The target is a HicA family toxin from an Actinomycetes type II toxin-antitoxin system. Its site spans strands, adjoining loops and parts of helices, and the binder is a nanobody.

Target sequence: MTKRQKLLRNIRRQAKKTGVSYRETEGGRHTIVHLGIGRPVPIPRHNEIPERTTEAIYKETEEYLGKRWWKQ

Starting nanobody: DVQLVESGGGLVQPGGSLRLSCAASGFTLSTDDVGWFRQAPGKEREFIGAISRGSSNPYYAVSEKGRFTISRDNSKNTLYLQMNSLRPEDTAVYYCAALVEYRSGGRPVLKYYWGQGTLVTVSS

This is the structural model for those sequences.
């Protein structure tokens, strides 16, 4: 399990590093992460996120933030 | 009203170059995230690259091979896509997009705006 706040912090930090704007909006059952103009990334509102879901979320950010950036 | 209008598409030979323009009205390009996408027949829309709000430096999709350059002319409120070394697989409708931020009760509300698209055909 990965803490939701850690996941969001990691994505925000990488976006800043790469010059990609980071913004959050709230959807129904999800927080929506906007990485510049890229495809919105929905994040569950659970405090703890399963590792398969965490990996899938990181994969959705890869096109904008760098190949396998979260594995460094 | 927010509007994006692409132009500059057309037929070009393989190896050729083309510059697309996206004229924006109803908002200032430099204050919002703006970028380029394309959609080839039978494929999902593909991200090409963008310029983040408040930045002058473009960034590109990981899949981008360095043949395309994005620039913005703030005096003309226009975004450009310079495409070089064009190949038949670059044939697609090219879209300009913006993610415009509004404030409602102190909360950000983001809205995507899309142009109508401009067709680029790369063929001999």
């Amino acid at each position: 399990m990965t803490k939701r706040q850690k996941l969001l912090r990691n994505i925000r930090r990488q976006a800043k590093k790469t010059g990609v704007s980071y913004r959050e909006t709230e959807g129904g059952r999800h927080t929506i992460v906007h990485l510049g103009i890229g495809r919105p990334v929905p994040i569950p509102r659970h405090n703890e996120i399963p590792e398969r879901t965490t990996e899938a979320i990181y994969k959705e950010t890869e096109e904008y933030l760098g190949k396998r950036w979260w594995k460094q | 009203d927010v509007q994006l209008v692409e132009s500059g598409g057309g037929l070009v030979q393989p190896g050729g170059s083309l510059r697309l323009s996206c004229a924006a009205s109803g908002f200032t390009l430099s204050t919002d995230d703006v970028g380029w996408f394309r959609q080839a027949p039978g494929k999902e829309r593909e991200f090409i690259g963008a310029i983040s709000r408040g930045s002058s430096n473009p960034y590109y999709a990981v899949s981008e091979k360095g043949r395309f350059t994005i620039s913005r002319d703030n005096s003309k409120n226009t975004l450009y896509l310079q495409m070089n070394s064009l190949r038949p697989e670059d044939t697609a409708v090219y879209y300009c997009a913006a993610l415009v931020e509004y404030r409602s009760g102190g909360r950000p509300v983001l809205k995507y705006y899309w142009g109508q698209g401009t067709l680029v055909t790369v063929s001999s």

Residues are numbered sequentially along each chain, not by an antibody scheme. All structures and binding effects described here are computational predictions, not laboratory measurements.

At the start, nanobody Phe37, Ala97, Leu99 and Tyr112 surround target Ile37, while nanobody Asp33 and Glu101 form salt bridges with target Arg23. Framework residues Phe47 and Val62 meet the target helix around Glu63. Each design is compared with its parent, the best design so far.

## Design 1

V34W, R53D and L110N are expected to give a weaker binder. In the parent, CDR3 Leu110 lies against target Arg23, Thr25 and His34, and CDR2 Arg53 sits beside the like-charged Arg23. Losing leucine's nonpolar packing may outweigh any relief of repulsion, but the mutant has no reliable pose.

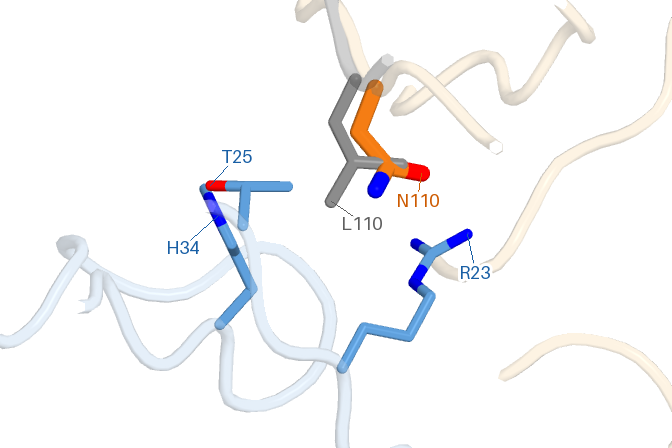
L110N laid onto the parent's pose, with the old side chain gray, the new one orange, and target Arg23, Thr25 and His34 blue. Here and below, any dashes link polar atoms that lie close in one sampled model; the text goes by what most predictions agree on, which may be fewer bonds.

## Design 2

With V34T, L110Y and Y112D, a weaker binder is again expected. The parent's Tyr112, in CDR3, contacts target Ile37 and Pro40 and hydrogen-bonds to the Gly38 backbone. Aspartate would put a charge against this nonpolar patch, although the new arrangement is uncertain.

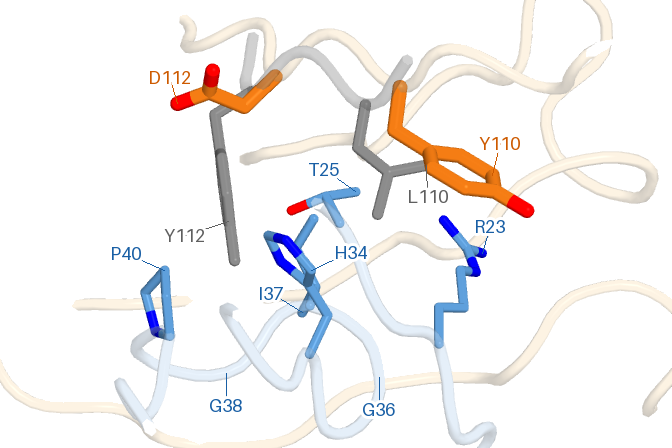
L110Y and Y112D with target Arg23, His34, Ile37 and Pro40.

## Design 3

The design carrying S52I, Y59F, L99R and P108S is expected to be a weaker binder. It cannot be placed with confidence. Plausible costs are the loss of the CDR2 Ser52 hydroxyl, where the parent hydrogen-bonds to the backbone of target Gly19 and Ser21, and a new charge beside target Ile37.

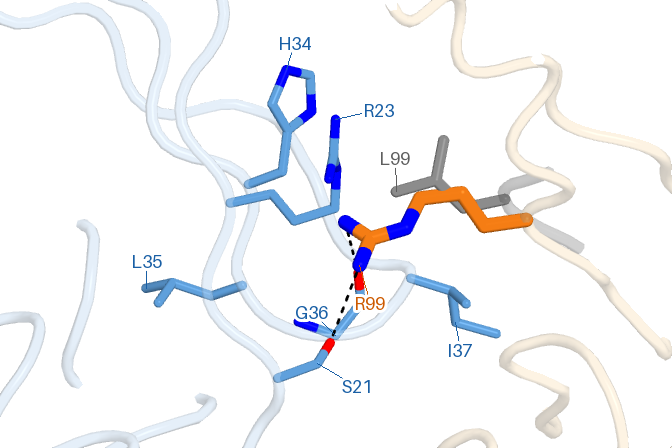
L99R with target Arg23, His34 and Ile37.

## Design 4

L29I, P108T and Y112Q are expected to make a much stronger binder, and this design becomes the parent. Gln112 gives up tyrosine's contact with target Pro40 but still touches Ile37, hydrogen-bonding to its backbone instead of that of Gly38. A slim, flexible amide may suit this loop better than a ring. Ile29 and Thr108 make no steady target contact, yet their contribution cannot be excluded. Nanobody Leu99 now rests on target His34, and nanobody Ala50 on Ile37.

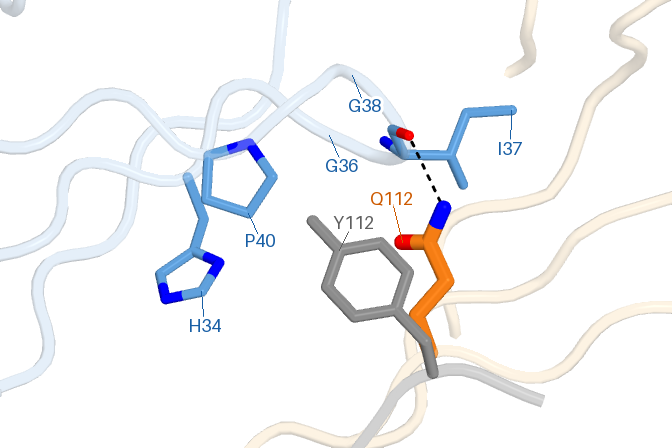
Y112Q with target Ile37, Gly38 and Pro40.

## Design 5

Adding G35K, R53L, A97V and L110I to the new parent is expected to yield a much weaker binder. The parent's Gly35 and Ala97 only graze target Ile37, but larger side chains could crowd it. No dependable pose is available to check this.

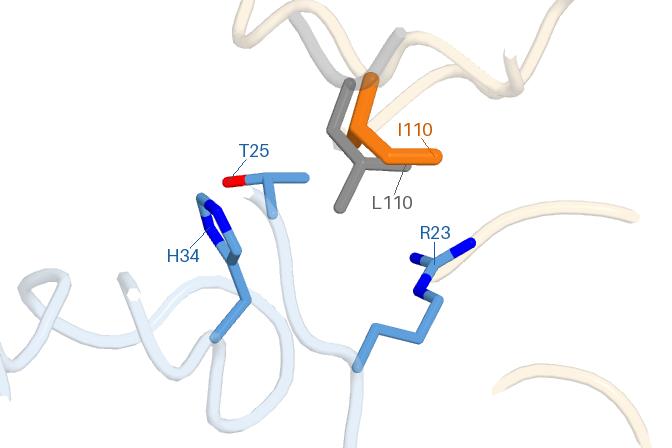
L110I laid onto the parent's pose, beside target Arg23, Thr25 and His34.

## Design 6

For D33A, A50V and L99Y, the expectation is a far weaker binder. The parent's Asp33, in CDR1, pairs with target Arg23 and hydrogen-bonds to Ser21, and alanine's side chain can do neither. The other mutations add bulk near target Ile37 and His34. Any of these could matter, as the pose is unresolved.

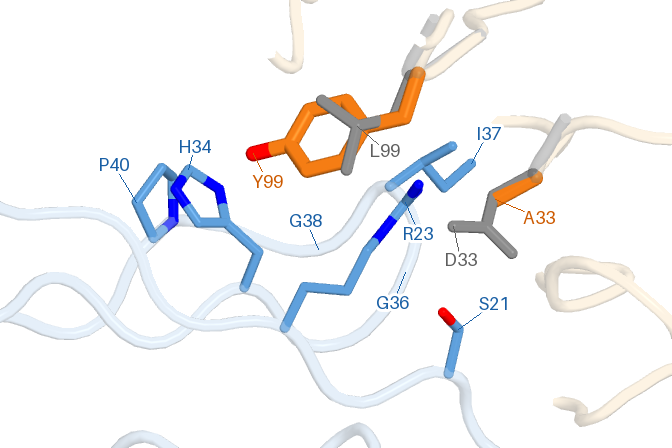
L99Y and D33A laid onto the parent's pose, with target Ser21, Arg23, His34 and Ile37.

## Design 7

Together, G35Y, A97S and L110T are expected to produce a much weaker binder. Its placement is uncertain, but tyrosine may crowd target Ile37, and the short, polar threonine probably covers less of target Arg23, Thr25 and His34 than leucine does.

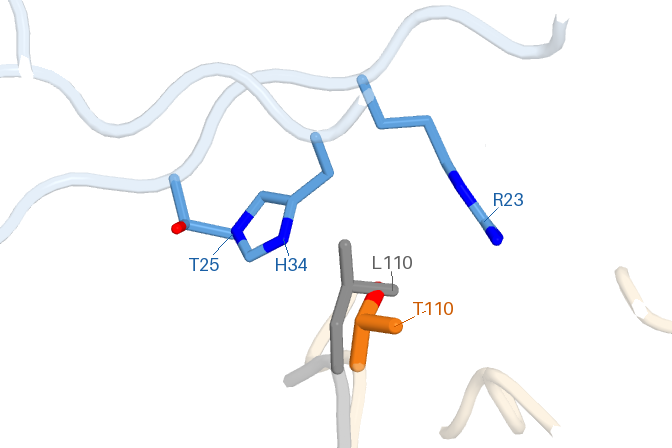
L110T laid onto the parent's pose, facing target Arg23, Thr25 and His34.

## Design 8

With Y59L, A97M, A98T and L99E, the nanobody is expected to be a far weaker binder. CDR2 position 59 trades target Val20 for Tyr64. Glu99 leaves target His34 and joins Met97 against Ile37, a probably poor setting for a carboxylate, while Thr98 stays marginal. Hydrogen bonds from nanobody Ser52 to target Gly19 and from nanobody Val62 to target Glu63 disappear.

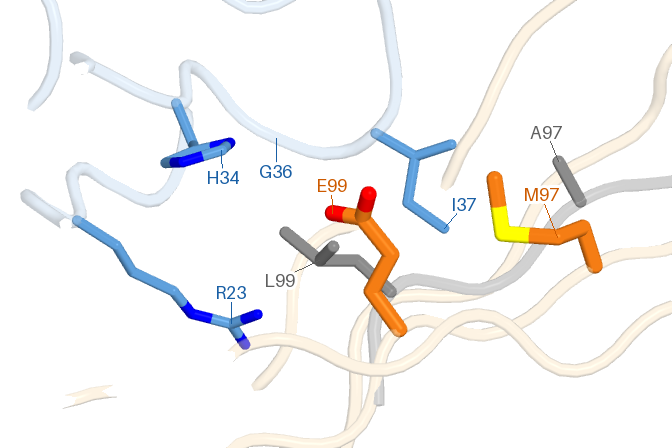
L99E and A97M with target His34 and Ile37.

## Design 9

S30R, S56A and R103Y, one in each CDR, are expected to give a weaker binder. None of these positions contacts the target steadily before or after mutation, so the contacts do not explain the result.

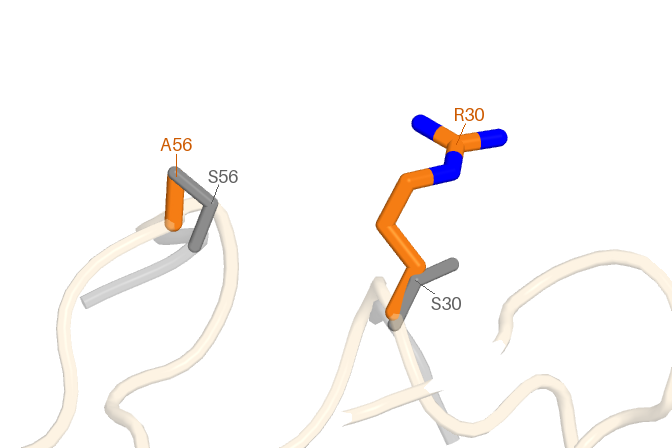
S30R and S56A, with no target residue close enough to draw.

## Design 10

The combination of G35W, A50W and E101A is expected to be a weaker binder. Trp35 lies against target Ser21, Gly36 and Ile37, and Trp50 hydrogen-bonds to the target Gly19 backbone. However, the pose shifts, nanobody Phe47 loses target Ile37 and Tyr64, and Ala101 cannot pair with target Arg23. The new contacts apparently do not repay these losses.

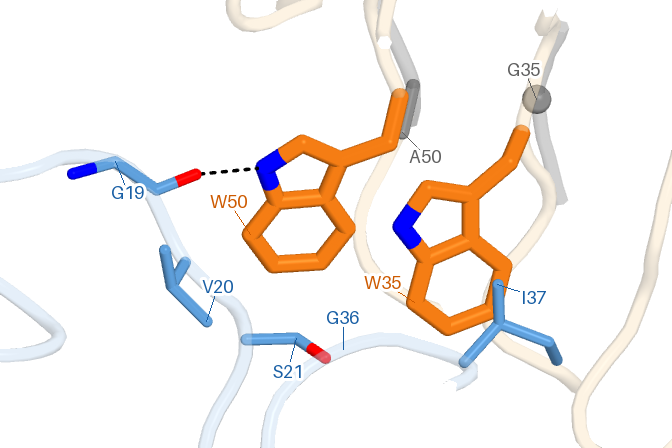
A50W and G35W near target Gly19, Ser21 and Ile37, with the parent laid onto the new pose.

## Design 11

With D32N, V34R, S56D and P58A, a stronger binder is expected, and all four mutations pass into the next parent. Arg34 only brushes target Ile37, as valine does, and the other positions have no steady target contact. The contacts leave the gain unexplained, though an effect on CDR1 or CDR2 conformation is possible.

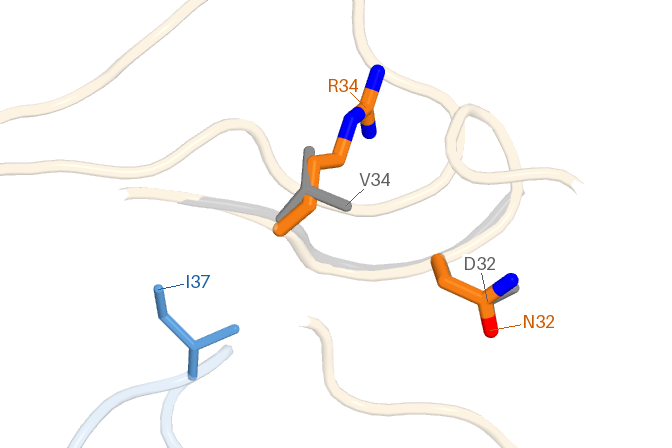
V34R and D32N with target Ile37.

## Design 12

Y59Q, L99D and L110D are expected to make a much weaker binder. Polar or charged groups replace the side chains that cover target Val20 and the surface around His34. Lost nonpolar packing is a likely cause, although no trustworthy pose emerges.

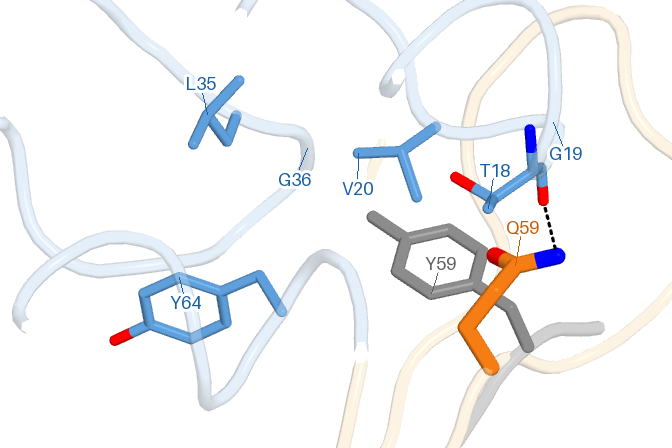
Y59Q with target Thr18, Val20 and Tyr64.

## Design 13

After R53W, Y59V and Q112V, a far weaker binder is expected. Valine at 59 may not reach target Val20 as tyrosine does, and at 112 it offers no amide to the target Ile37 backbone. These are inferences from the parent, since the mutant's pose is unclear.

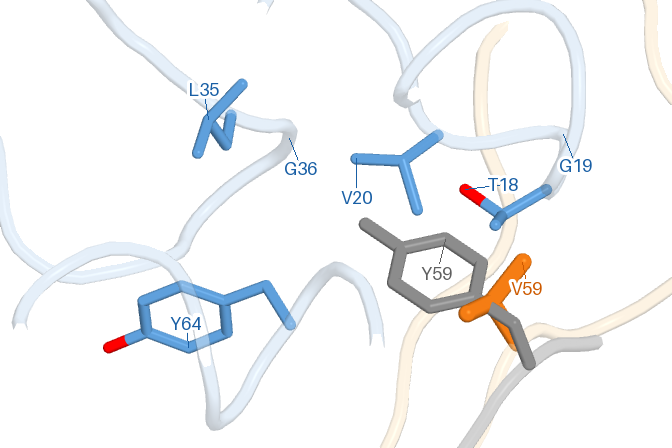
Y59V with target Thr18, Val20 and Tyr64.

## Design 14

The design with N32Y, L99E, L110Y and Q112D is expected to be a much weaker binder. It replaces both leucines that touch target His34, and aspartate, unlike glutamine, has no side-chain donor for the target Ile37 backbone. The new contacts cannot be assigned reliably.

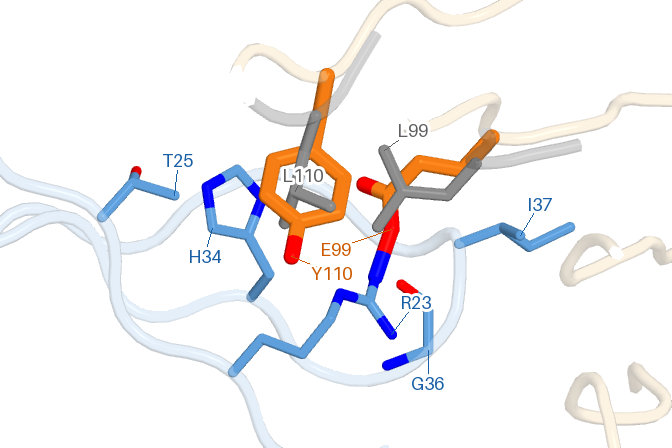
L99E and L110Y with target Arg23, Thr25, His34 and Ile37.

## Design 15

G35M, A98F, L99W and L110D are expected to yield a far weaker binder. The nanobody adopts a different pose, with Met35 on target Lys17, Trp99 on target Lys16 and Lys17, and Asp110 just reaching target Arg13. The added bulk, with both leucines gone, may be incompatible with the original fit.

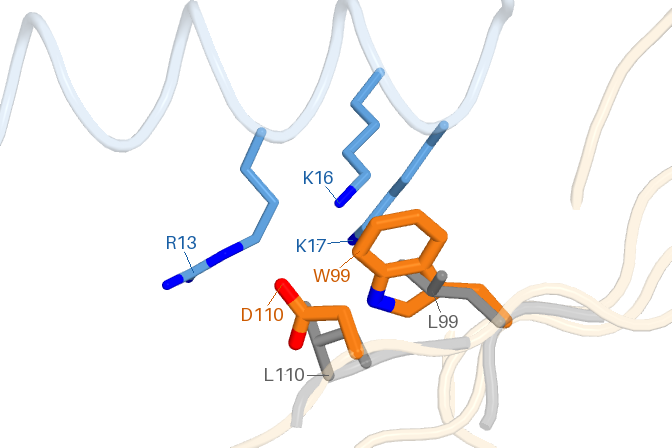
L99W and L110D near target Arg13, Lys16 and Lys17, with the parent laid onto the new pose.

## Design 16

For A50S, Y59H and Q112N, a much weaker binder is expected. Ser50 still contacts target Ile37, and His59 keeps target Val20 while adding hydrogen bonds to the Thr18 and Tyr64 backbones. Asn112, one methylene shorter than glutamine, loses the hydrogen bond to Ile37 and hardly touches that loop. Nanobody Val62 also stops packing against target Glu63. Reach at 112 may therefore matter, though it is not tested alone.

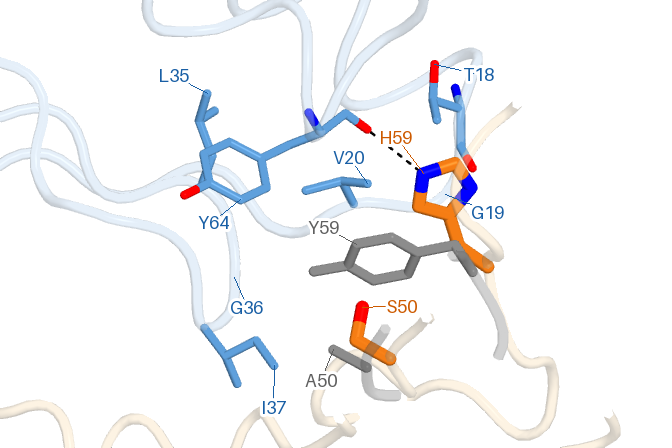
Y59H and A50S with target Thr18, Val20, Ile37 and Tyr64.

## Design 17

Introducing L99G, R107E and L110Y is expected to give a far weaker binder. The pose is uncertain, but glycine leaves no side chain to meet target His34, and tyrosine may fit the adjoining surface poorly. The parent's Arg107 has no steady target contact.

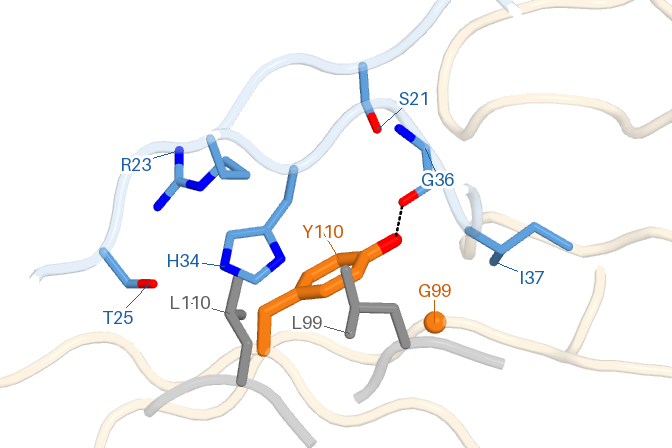
L110Y and L99G with target Arg23, Thr25 and His34.

## Design 18

With A50V, Y59M, L99H and Q112I, the nanobody is expected to be a much weaker binder. All four positions touch the target in the parent, at Ile37, Val20 or His34, and isoleucine lacks glutamine's hydrogen-bonding amide. No convincing pose emerges to show which change matters most.

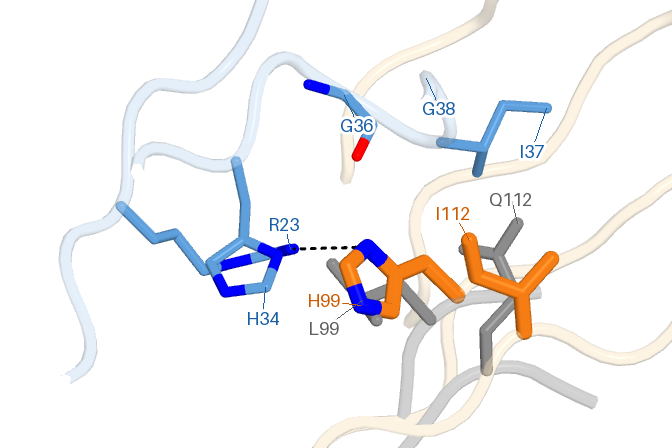
L99H and Q112I with target His34, Ile37 and Gly38.

## What the predictions favor

Design 11 is the best overall and is expected to be a much stronger binder than the start, with a confidently predicted interface. It carries L29I, D32N, V34R, S56D, P58A, P108T and Y112Q.

Final nanobody: DVQLVESGGGLVQPGGSLRLSCAASGFTISTNDRGWFRQAPGKEREFIGAISRGSDNAYYAVSEKGRFTISRDNSKNTLYLQMNSLRPEDTAVYYCAALVEYRSGGRTVLKQYWGQGTLVTVSS

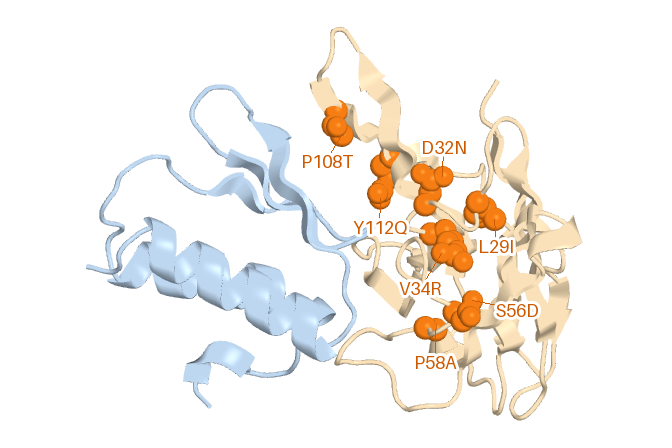
The final complex, with the target pale blue, the nanobody pale orange and side chains that differ from the start as orange spheres.

The predictions favor enclosing target Ile37 with the nanobody's aromatic Phe37 and Phe47, a small Ala50, and Gln112, whose amide is long enough to reach the loop backbone. Around target His34, they favor medium-sized nonpolar side chains, Leu99 and Leu110. Target Arg23 is met by two nanobody acids, Asp33 and Glu101. In CDR2, Ser52 hydrogen-bonds to the backbone of target Gly19 and Ser21, and Tyr59 covers target Val20. Framework Ala61, Val62 and Ser63 hold target Glu63.

The predictions argue against enlarging nanobody positions 35, 50 and 97, removing either acid, or replacing Tyr59, Leu99 or Leu110. Even nanobody Arg53, despite its like-charged neighbor, is replaced only in designs expected to be weaker. Because mutations always come in groups, these preferences are inferences. Both predicted gains keep these residues and mostly alter positions with little or no target contact.